Client: The target is 1-alkyl-2-acetylglycerophosphocholine esterase from Xenopus laevis.

Target sequence: MGGSSRSVIWIVGDSYIARAHQRLQIYPPGTLLSFLPTQVVIQWFGVGGMRWEQVLLKFAAQMRIAMPPDILVVHCGGNDLGRVSQRELIRVMRCDLERIMQLAPNVKIVFSEMVSRIHWRFVNTWEAIERSRKVINKQSAGIVRKMGGFNVRHKYVVTGDPGYYLKDGVHLSQVGLDIFVLGLQDGIERVLGECVGGARPA

Starting minibinder sequence: MSESSSESERELMKEIYRILLRALADPSKSIDEALDEIKRKAFEAVEEGKIDVEIAEELADWARDMAKALKKNPRLQRLLRRYLRR

Predicted starting complex, target first:
Amino acid sequence: MGGSSRSVIWIVGDSYIARAHQRLQIYPPGTLLSFLPTQVVIQWFGVGGMRWEQVLLKFAAQMRIAMPPDILVVHCGGNDLGRVSQRELIRVMRCDLERIMQLAPNVKIVFSEMVSRIHWRFVNTWEAIERSRKVINKQSAGIVRKMGGFNVRHKYVVTGDPGYYLKDGVHLSQVGLDIFVLGLQDGIERVLGECVGGARPA
Amino acid sequence: MSESSSESERELMKEIYRILLRALADPSKSIDEALDEIKRKAFEAVEEGKIDVEIAEELADWARDMAKALKKNPRLQRLLRRYLRR
Repeated sequence: MGGSSRSVIWIVGDSYIARAHQRLQIYPPGTLLSFLPTQVVIQWFGVGGMRWEQVLLKFAAQMRIAMPPDILVVHCGGNDLGRVSQRELIRVMRCDLERIMQLAPNVKIVFSEMVSRIHWRFVNTWEAIERSRKVINKQSAGIVRKMGGFNVRHKYVVTGDPGYYLKDGVHLSQVGLDIFVLGLQDGIERVLGECVGGARPA
Repeated sequence: MSESSSESERELMKEIYRILLRALADPSKSIDEALDEIKRKAFEAVEEGKIDVEIAEELADWARDMAKALKKNPRLQRLLRRYLRR
């Protein structure tokens, strides 16, 4: 049992992360996701409208002023659907995730899968974007798992349930945010159970 | 909203979760009665000047949807019980 050994967690993402963080300032389970303050430090980097290209930029910028985290949670890509081809988005996600592992070889990445939306901006049809979302989620989850990370599928956020969304059909309601937060907490909890094992191979 | 008002909202939300979780844990208790109790407590907080009426209305609506979600989600119930023990 080392000295002060709190796990350091960075949560990077788009408006889903930003709005979850804002809500958690006031409401359960709080910004530590009900983890003990002696167990974790959680830093939140939510940016409304974040596109995937900003994920590596945010990570690298934080790396200039801090030690790498033990866990990096990423929720991003939804603002790229319909703007970037599926093939290109998968390619960029792979490259950026590999670069993060180069910068921080011991980080465990938790990929928080893009949540279904009632309304997709910049789309030909809703069905095409939903198929793309599922494929990209599957491919990115596979990439992250090969790196020793984890994926969060958000199975409790039911597609098409209007009670979980605001009227814009894009952003989660307060209930939807609370359920989304459960997914993040569950993913972090699973990875925390694995962090006791030591360093990853180079 | 002041720090005191934010703390009032937080404490009210904890009480709301306790009411919901107790009703869900006891099959003899009515969820509808729990929601009525939550609504009454939210508007009592308005009368006491602790929150404004828009927040109370949002909490009542939230509680109805959250009760459905909690019923389907034992992990969320467990997470919230851990939080409330603090």

Consultant: All the structures and binding effects discussed here are computed predictions, with no laboratory measurement behind them.

Client: The first trial is W62->Y, in the binder's third helix. What happens?

Consultant: It is expected to be a much stronger binder. The tryptophan lies against target Q174 and V175 and hydrogen bonds to target D178. Tyrosine keeps all of that and also rests against D178. Its smaller ring, tipped with a hydroxyl, may fit this partly polar patch more closely, although the contact change is modest for so large a gain. This design becomes the reference.

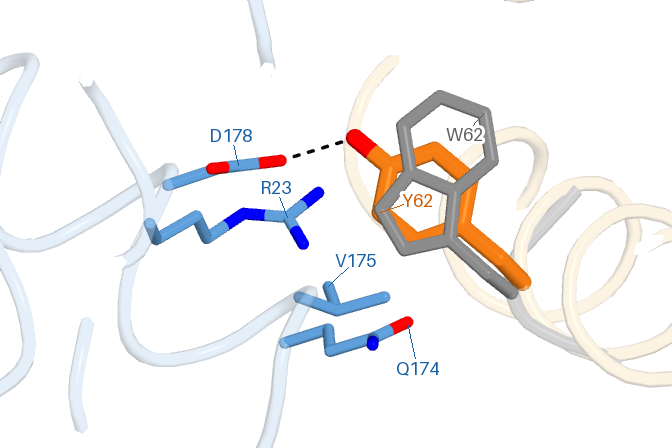
W62->Y near target R23, Q174, V175 and D178, with the old side chain in gray, the new one in orange and target residues in blue. The close-ups each come from a single predicted structure, whose polar contacts are dashed; a bond that most other predictions lack is treated as absent in the text.

Client: What does R82->K do in the binder's fourth helix?

Consultant: It ranks about the same as the reference. Arginine forms a salt bridge with target E189, and so does lysine. Either long, positively charged side chain apparently serves here, and the reference keeps R82.

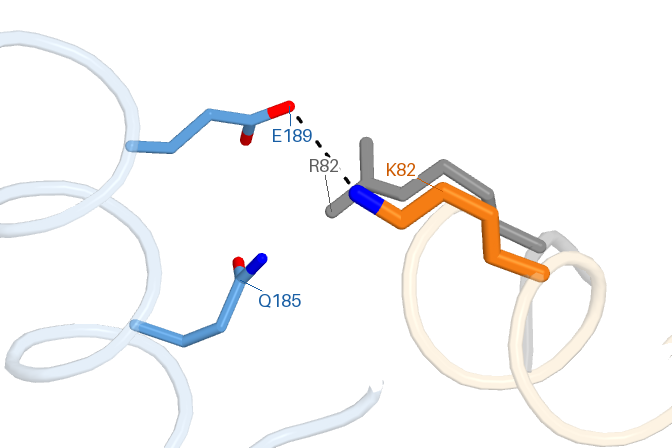
R82->K beside target Q185 and E189.

Client: And R75->G, earlier in that helix?

Consultant: This substitution is predicted to strengthen binding greatly. The arginine makes a salt bridge with target D186, but it also sits close to target R190, another positive charge. Glycine gives up both and only grazes target Y156, while binder K14 gains contact with target P28. Relief from repulsion or crowding may outweigh the lost salt bridge, so an ion pair should be judged together with its neighbours. G75 joins Y62 in the reference.

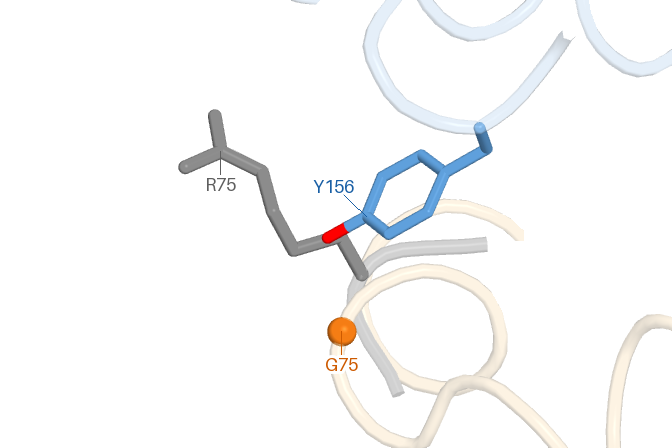
R75->G near target Y156, with the old binder superimposed on the new pose.

Client: How does R10->S fare in the binder's first helix?

Consultant: Predicted binding is essentially unchanged. The arginine hydrogen bonds to the backbone of target Q25 and I26 and leans on target P28. Serine only brushes I26 and P28, and binder Y17 loses its contact with P28 as well. The arginine's hydrogen bonds look valuable, yet they seem to be dispensable. The reference stays as it is.

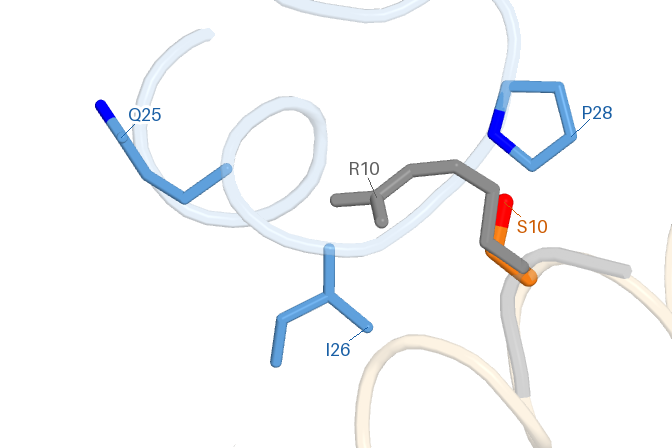
R10->S alongside target Q25, I26 and P28.

Client: What about R10->V at the same position?

Consultant: That one ranks worse. Valine also gives up the backbone hydrogen bonds and makes only a glancing contact with target I26, and binder K14 comes away from target P28. Since serine loses the same bonds without penalty, their absence is unlikely to be the whole cause. A branched, nonpolar side chain may suit this spot less well than a polar one. R10 is retained.

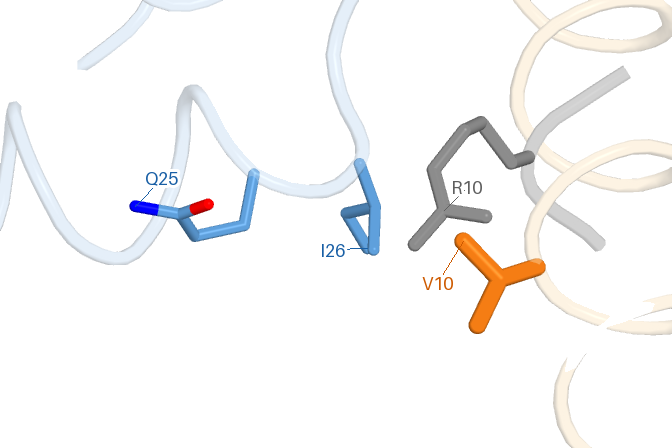
R10->V near target Q25 and I26, with the old binder overlaid on the new pose.

Client: What comes of M13->Y, a turn further along the first helix?

Consultant: It is expected to reduce affinity. Methionine nestles against target Y27 and P28. Tyrosine keeps P28, trades Y27 for contact with target R23, and hydrogen bonds to R23 and target Q174. Its neighbours rearrange too: binder Y17 now touches and hydrogen bonds to Y27, binder E9 loses both of those interactions, and binder R10 loses its bond to the backbone of target I26.

I infer that the rigid ring disturbs a fit that flexible methionine allows, and that the new hydrogen bonds do not make up for it. M13 stays.

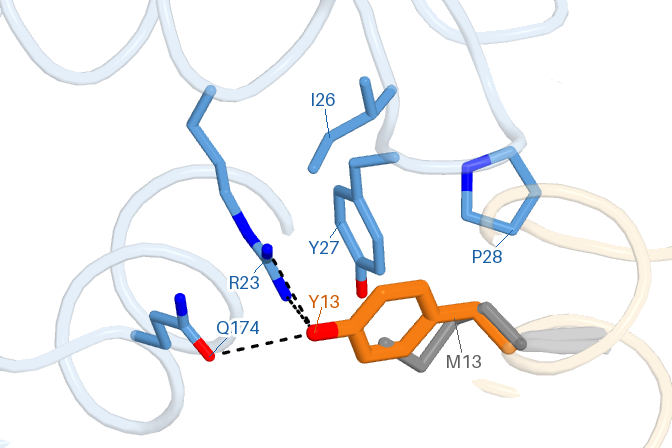
M13->Y among target R23, I26, Y27, P28 and Q174.

Client: What is the prediction for L76->N in the binder's fourth helix?

Consultant: The variant is expected to be a far weaker binder. Leucine sits against target Y156 and I179, an aromatic and an aliphatic side chain that suit a hydrophobic partner. Asparagine leaves both and touches target L182 instead. A polar amide is costly to strip of water and gains little from such a surface, which probably accounts for the drop. The reference keeps L76.

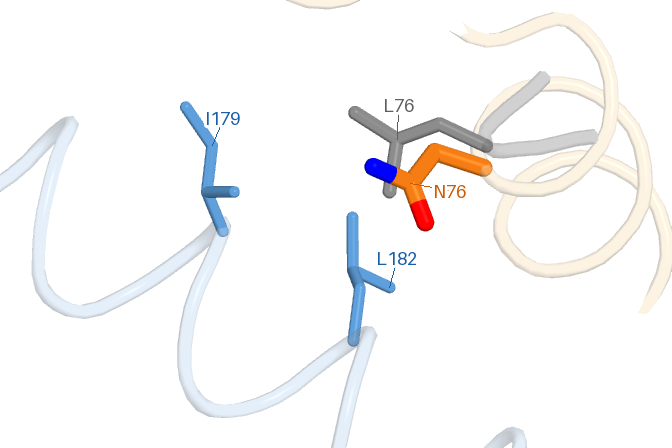
L76->N near target I179 and L182, with the old binder laid over the new pose.

Client: How about S6->E, near the binder's N-terminus?

Consultant: It makes no appreciable difference to the ranking. Serine hardly reaches target I26, whereas the longer glutamate lies against it. The new charge finds no salt bridge, and a little extra contact at this edge of the interface seems to be worth little. The substitution is not carried forward.

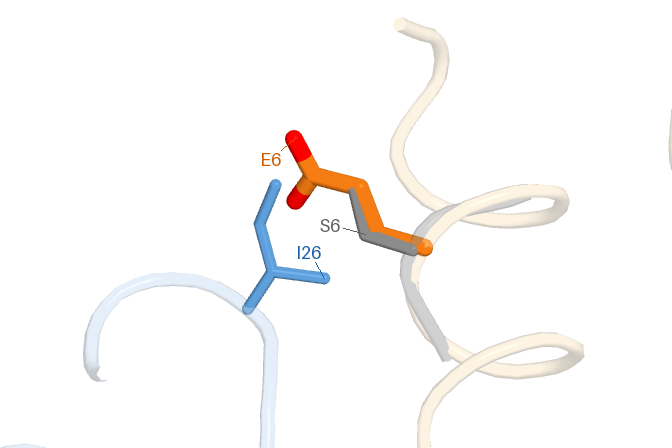
S6->E next to target I26.

Client: And E9->V, in the binder's first helix?

Consultant: The model predicts that it weakens binding. Glutamate rests on target I26 and Y27 and hydrogen bonds to Y27. Valine still touches both but cannot make that bond. Elsewhere, binder K14 and Y17 lose target P28 and binder D65 loses target V175, while binder R86 gains contact and a hydrogen bond with target Q185. These scattered changes suggest a shift in how the binder sits, so the loss cannot be pinned on the missing bond alone. E9 remains.

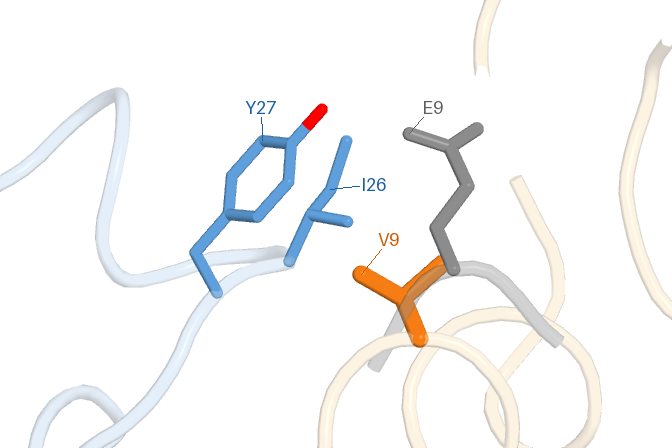
E9->V against target I26 and Y27.

Client: What does L79->F do in the binder's fourth helix?

Consultant: It ranks far worse. Phenylalanine touches target L182 and D186, just as leucine does, but the adjacent binder L80 loses its contact with L182. The likely reading is that the larger, stiffer ring does not fit the available space and holds its neighbour away. Being hydrophobic appears insufficient here without the right shape, and L79 is kept.

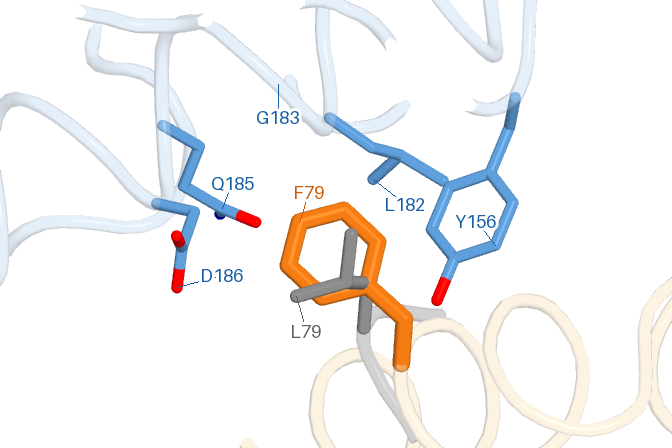
L79->F surrounded by target Y156, L182, G183, Q185 and D186.

Client: What about N73->V, in the loop between the binder's third and fourth helices?

Consultant: A large reduction in affinity is expected. Both side chains lie against target Y156, so the local contact does not explain it. The differences are distant: binder E9 loses its contact and hydrogen bond with target Y27, binder R10 loses its bond to the backbone of target I26, and the backbone of binder Y83 gains a bond to target S34. Valine branches close to the main chain and may resist the shape this loop needs, altering how the helices meet the target. The reference keeps N73.

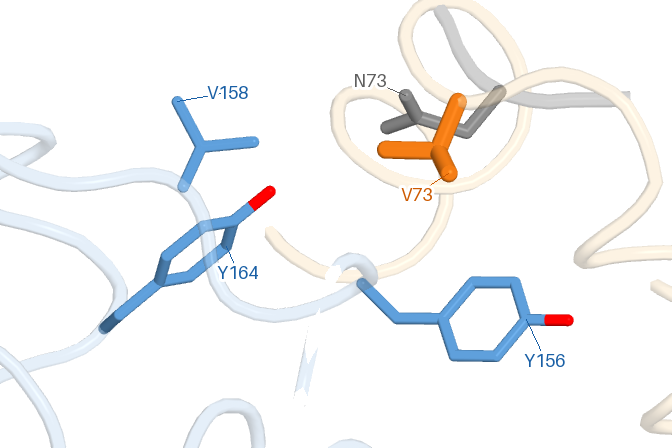
N73->V near target Y156, V158 and Y164.

Client: And N73->H?

Consultant: This ranks level with the reference. Histidine preserves the contact with target Y156, with no changes elsewhere. Like asparagine, it is polar and unbranched at its first side-chain carbon, which fits the idea that the loop is sensitive to valine's shape or nonpolar character. With nothing gained, N73 stays.

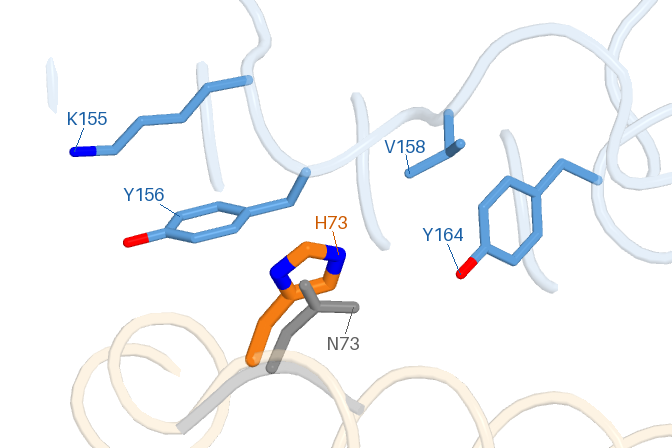
N73->H near target K155, Y156, V158 and Y164.

Client: What happens when the charge at binder position 9 is reversed, with E9->K?

Consultant: Binding is predicted to stay about the same. Lysine lies along target I26 and Y27 without glutamate's hydrogen bond to Y27. Binder R10 picks up contact with Y27, and binder L80 loses target L182. Neither the negative charge nor the hydrogen bond therefore seems essential, and lysine's long chain may cover this surface in a way that valine cannot. The reference is unchanged.

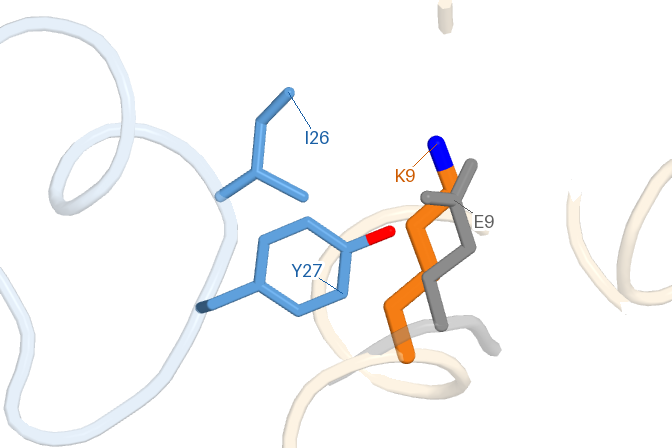
E9->K against target I26 and Y27.

Client: How does Y62->W, restoring the binder's original residue, compare with the reference?

Consultant: It is expected to be a weaker binder. Tryptophan still touches target Q174 and V175 and hydrogen bonds to target D178, but it no longer rests against D178. Binder Y17 also loses its contact with target P28 and its own hydrogen bond to D178. This agrees with the first trial and suggests that tyrosine at 62 helps Y17 settle into place. Y62 is retained.

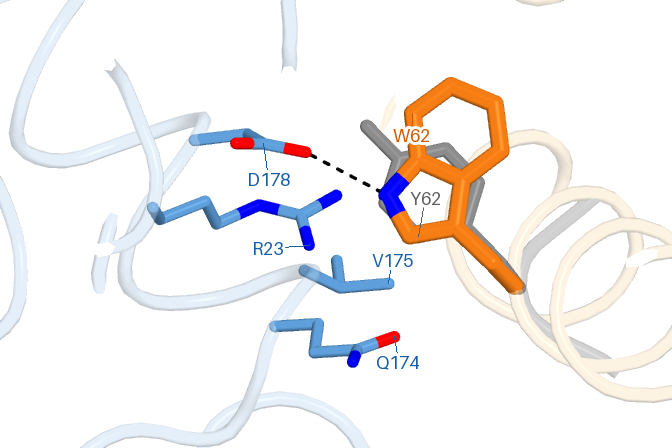
Y62->W near target R23, Q174, V175 and D178.

Client: What about Y83->M, toward the end of the binder's fourth helix?

Consultant: It is expected to enhance affinity. In the reference, tyrosine touches only target P29. Methionine reaches target P28, P29, L182 and Q185, spanning the gap between a loop and a helix. Its flexible, nonpolar chain can probably follow that surface better than a flat ring. Binder R82 meanwhile gives up its salt bridge with target E189 and moves against target D186. M83 enters the reference, alongside Y62 and G75.

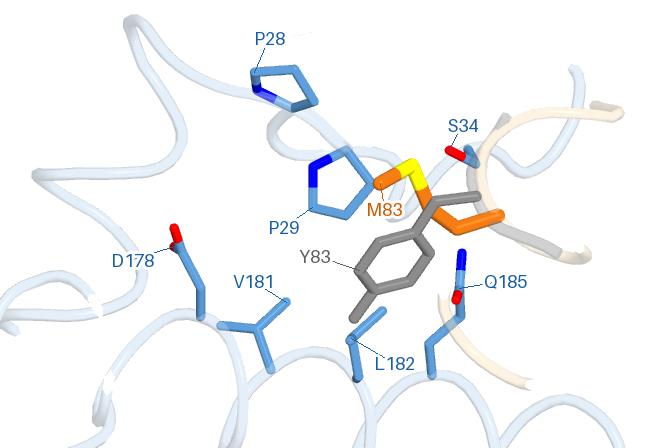
Y83->M among target P28, P29, S34, D178, V181, L182 and Q185.

Client: With M83 in place, what does N73->H do?

Consultant: Once again the ranking is about even. Histidine keeps the contact with target Y156, and binder L79 now touches Y156 too, to no evident benefit. Histidine thus appears tolerated in both backgrounds, and the reference keeps its asparagine.

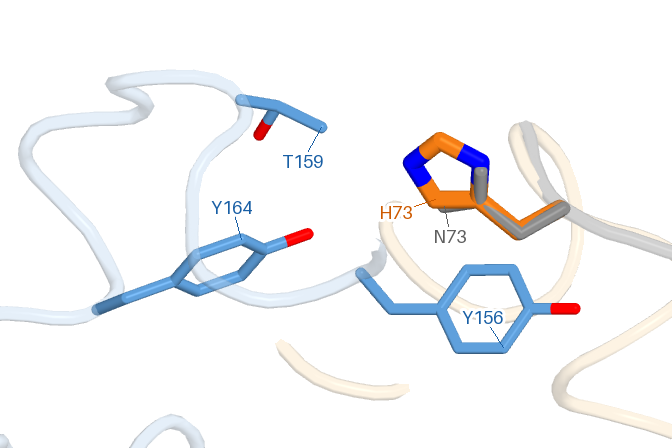
N73->H near target Y156, T159 and Y164.

Client: And E9->Q in the binder's first helix?

Consultant: This substitution is predicted to weaken binding. Glutamine holds no lasting contact with the target, so the contacts with target I26 and Y27 and the hydrogen bond to Y27 all disappear. Binder R82 also loses contact with target D186. Glutamine is almost the same size as glutamate, so length alone cannot be what position 9 needs. The charged residues both fare better than the neutral ones, but the contacts do not show why, and lysine was assessed on an earlier reference. E9 stays.

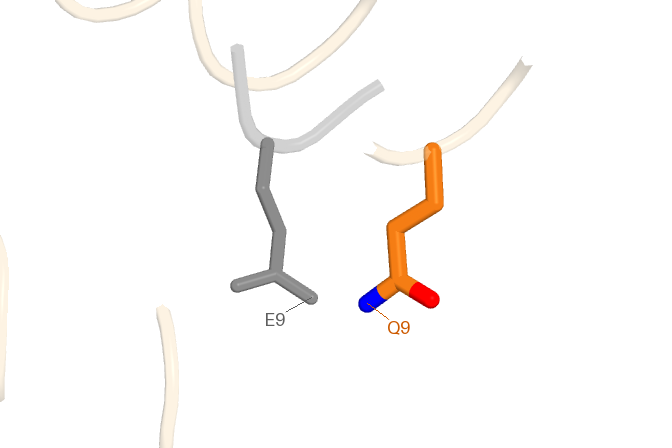
E9->Q with the old binder superimposed on the new pose and no target residue near enough to be drawn.

Client: Which design comes out best overall?

Consultant: The one carrying W62->Y, R75->G and Y83->M. It ranks far better than the starting design, and its interface is predicted with confidence.

Final sequence: MSESSSESERELMKEIYRILLRALADPSKSIDEALDEIKRKAFEAVEEGKIDVEIAEELADYARDMAKALKKNPGLQRLLRRMLRR

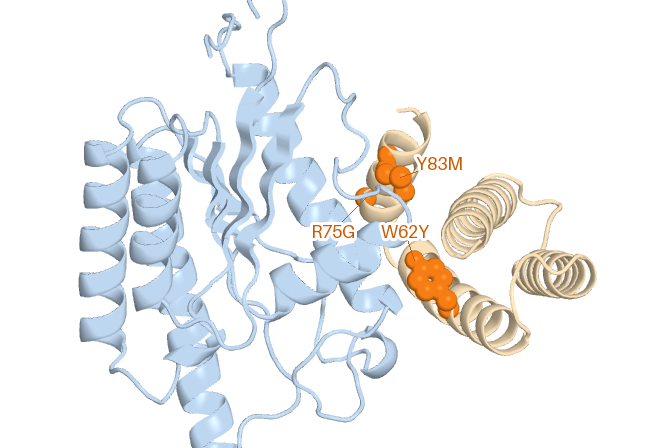
The whole final complex, with the target in pale blue, the binder in pale orange and the side chains that differ from the start as orange spheres.

Client: What does this target want from a binder?

Consultant: The predictions favor well-fitted hydrophobic side chains on the binder's fourth helix: leucine at 76 against target Y156 and I179, leucine at 79 against target L182, and methionine at 83 linking that surface to target P28 and P29. They also favor tyrosine over tryptophan at binder position 62, facing target Q174, V175 and D178, and methionine over tyrosine at 13, facing target Y27 and P28. At binder position 75, near target R190, glycine is much preferred to arginine.

Other binder positions allow some choice: serine or glutamate at 6, glutamate or lysine at 9, arginine or serine at 10, asparagine or histidine at 73, and arginine or lysine at 82, where the target offers acidic partners.

The predictions argue against a polar amide at 76, an aromatic ring at 13, 79 or 83, valine at 9, 10 or 73, and glutamine at 9. Overall, they favor side chains that fit without displacing their neighbours, even at the price of a hydrogen bond or a salt bridge.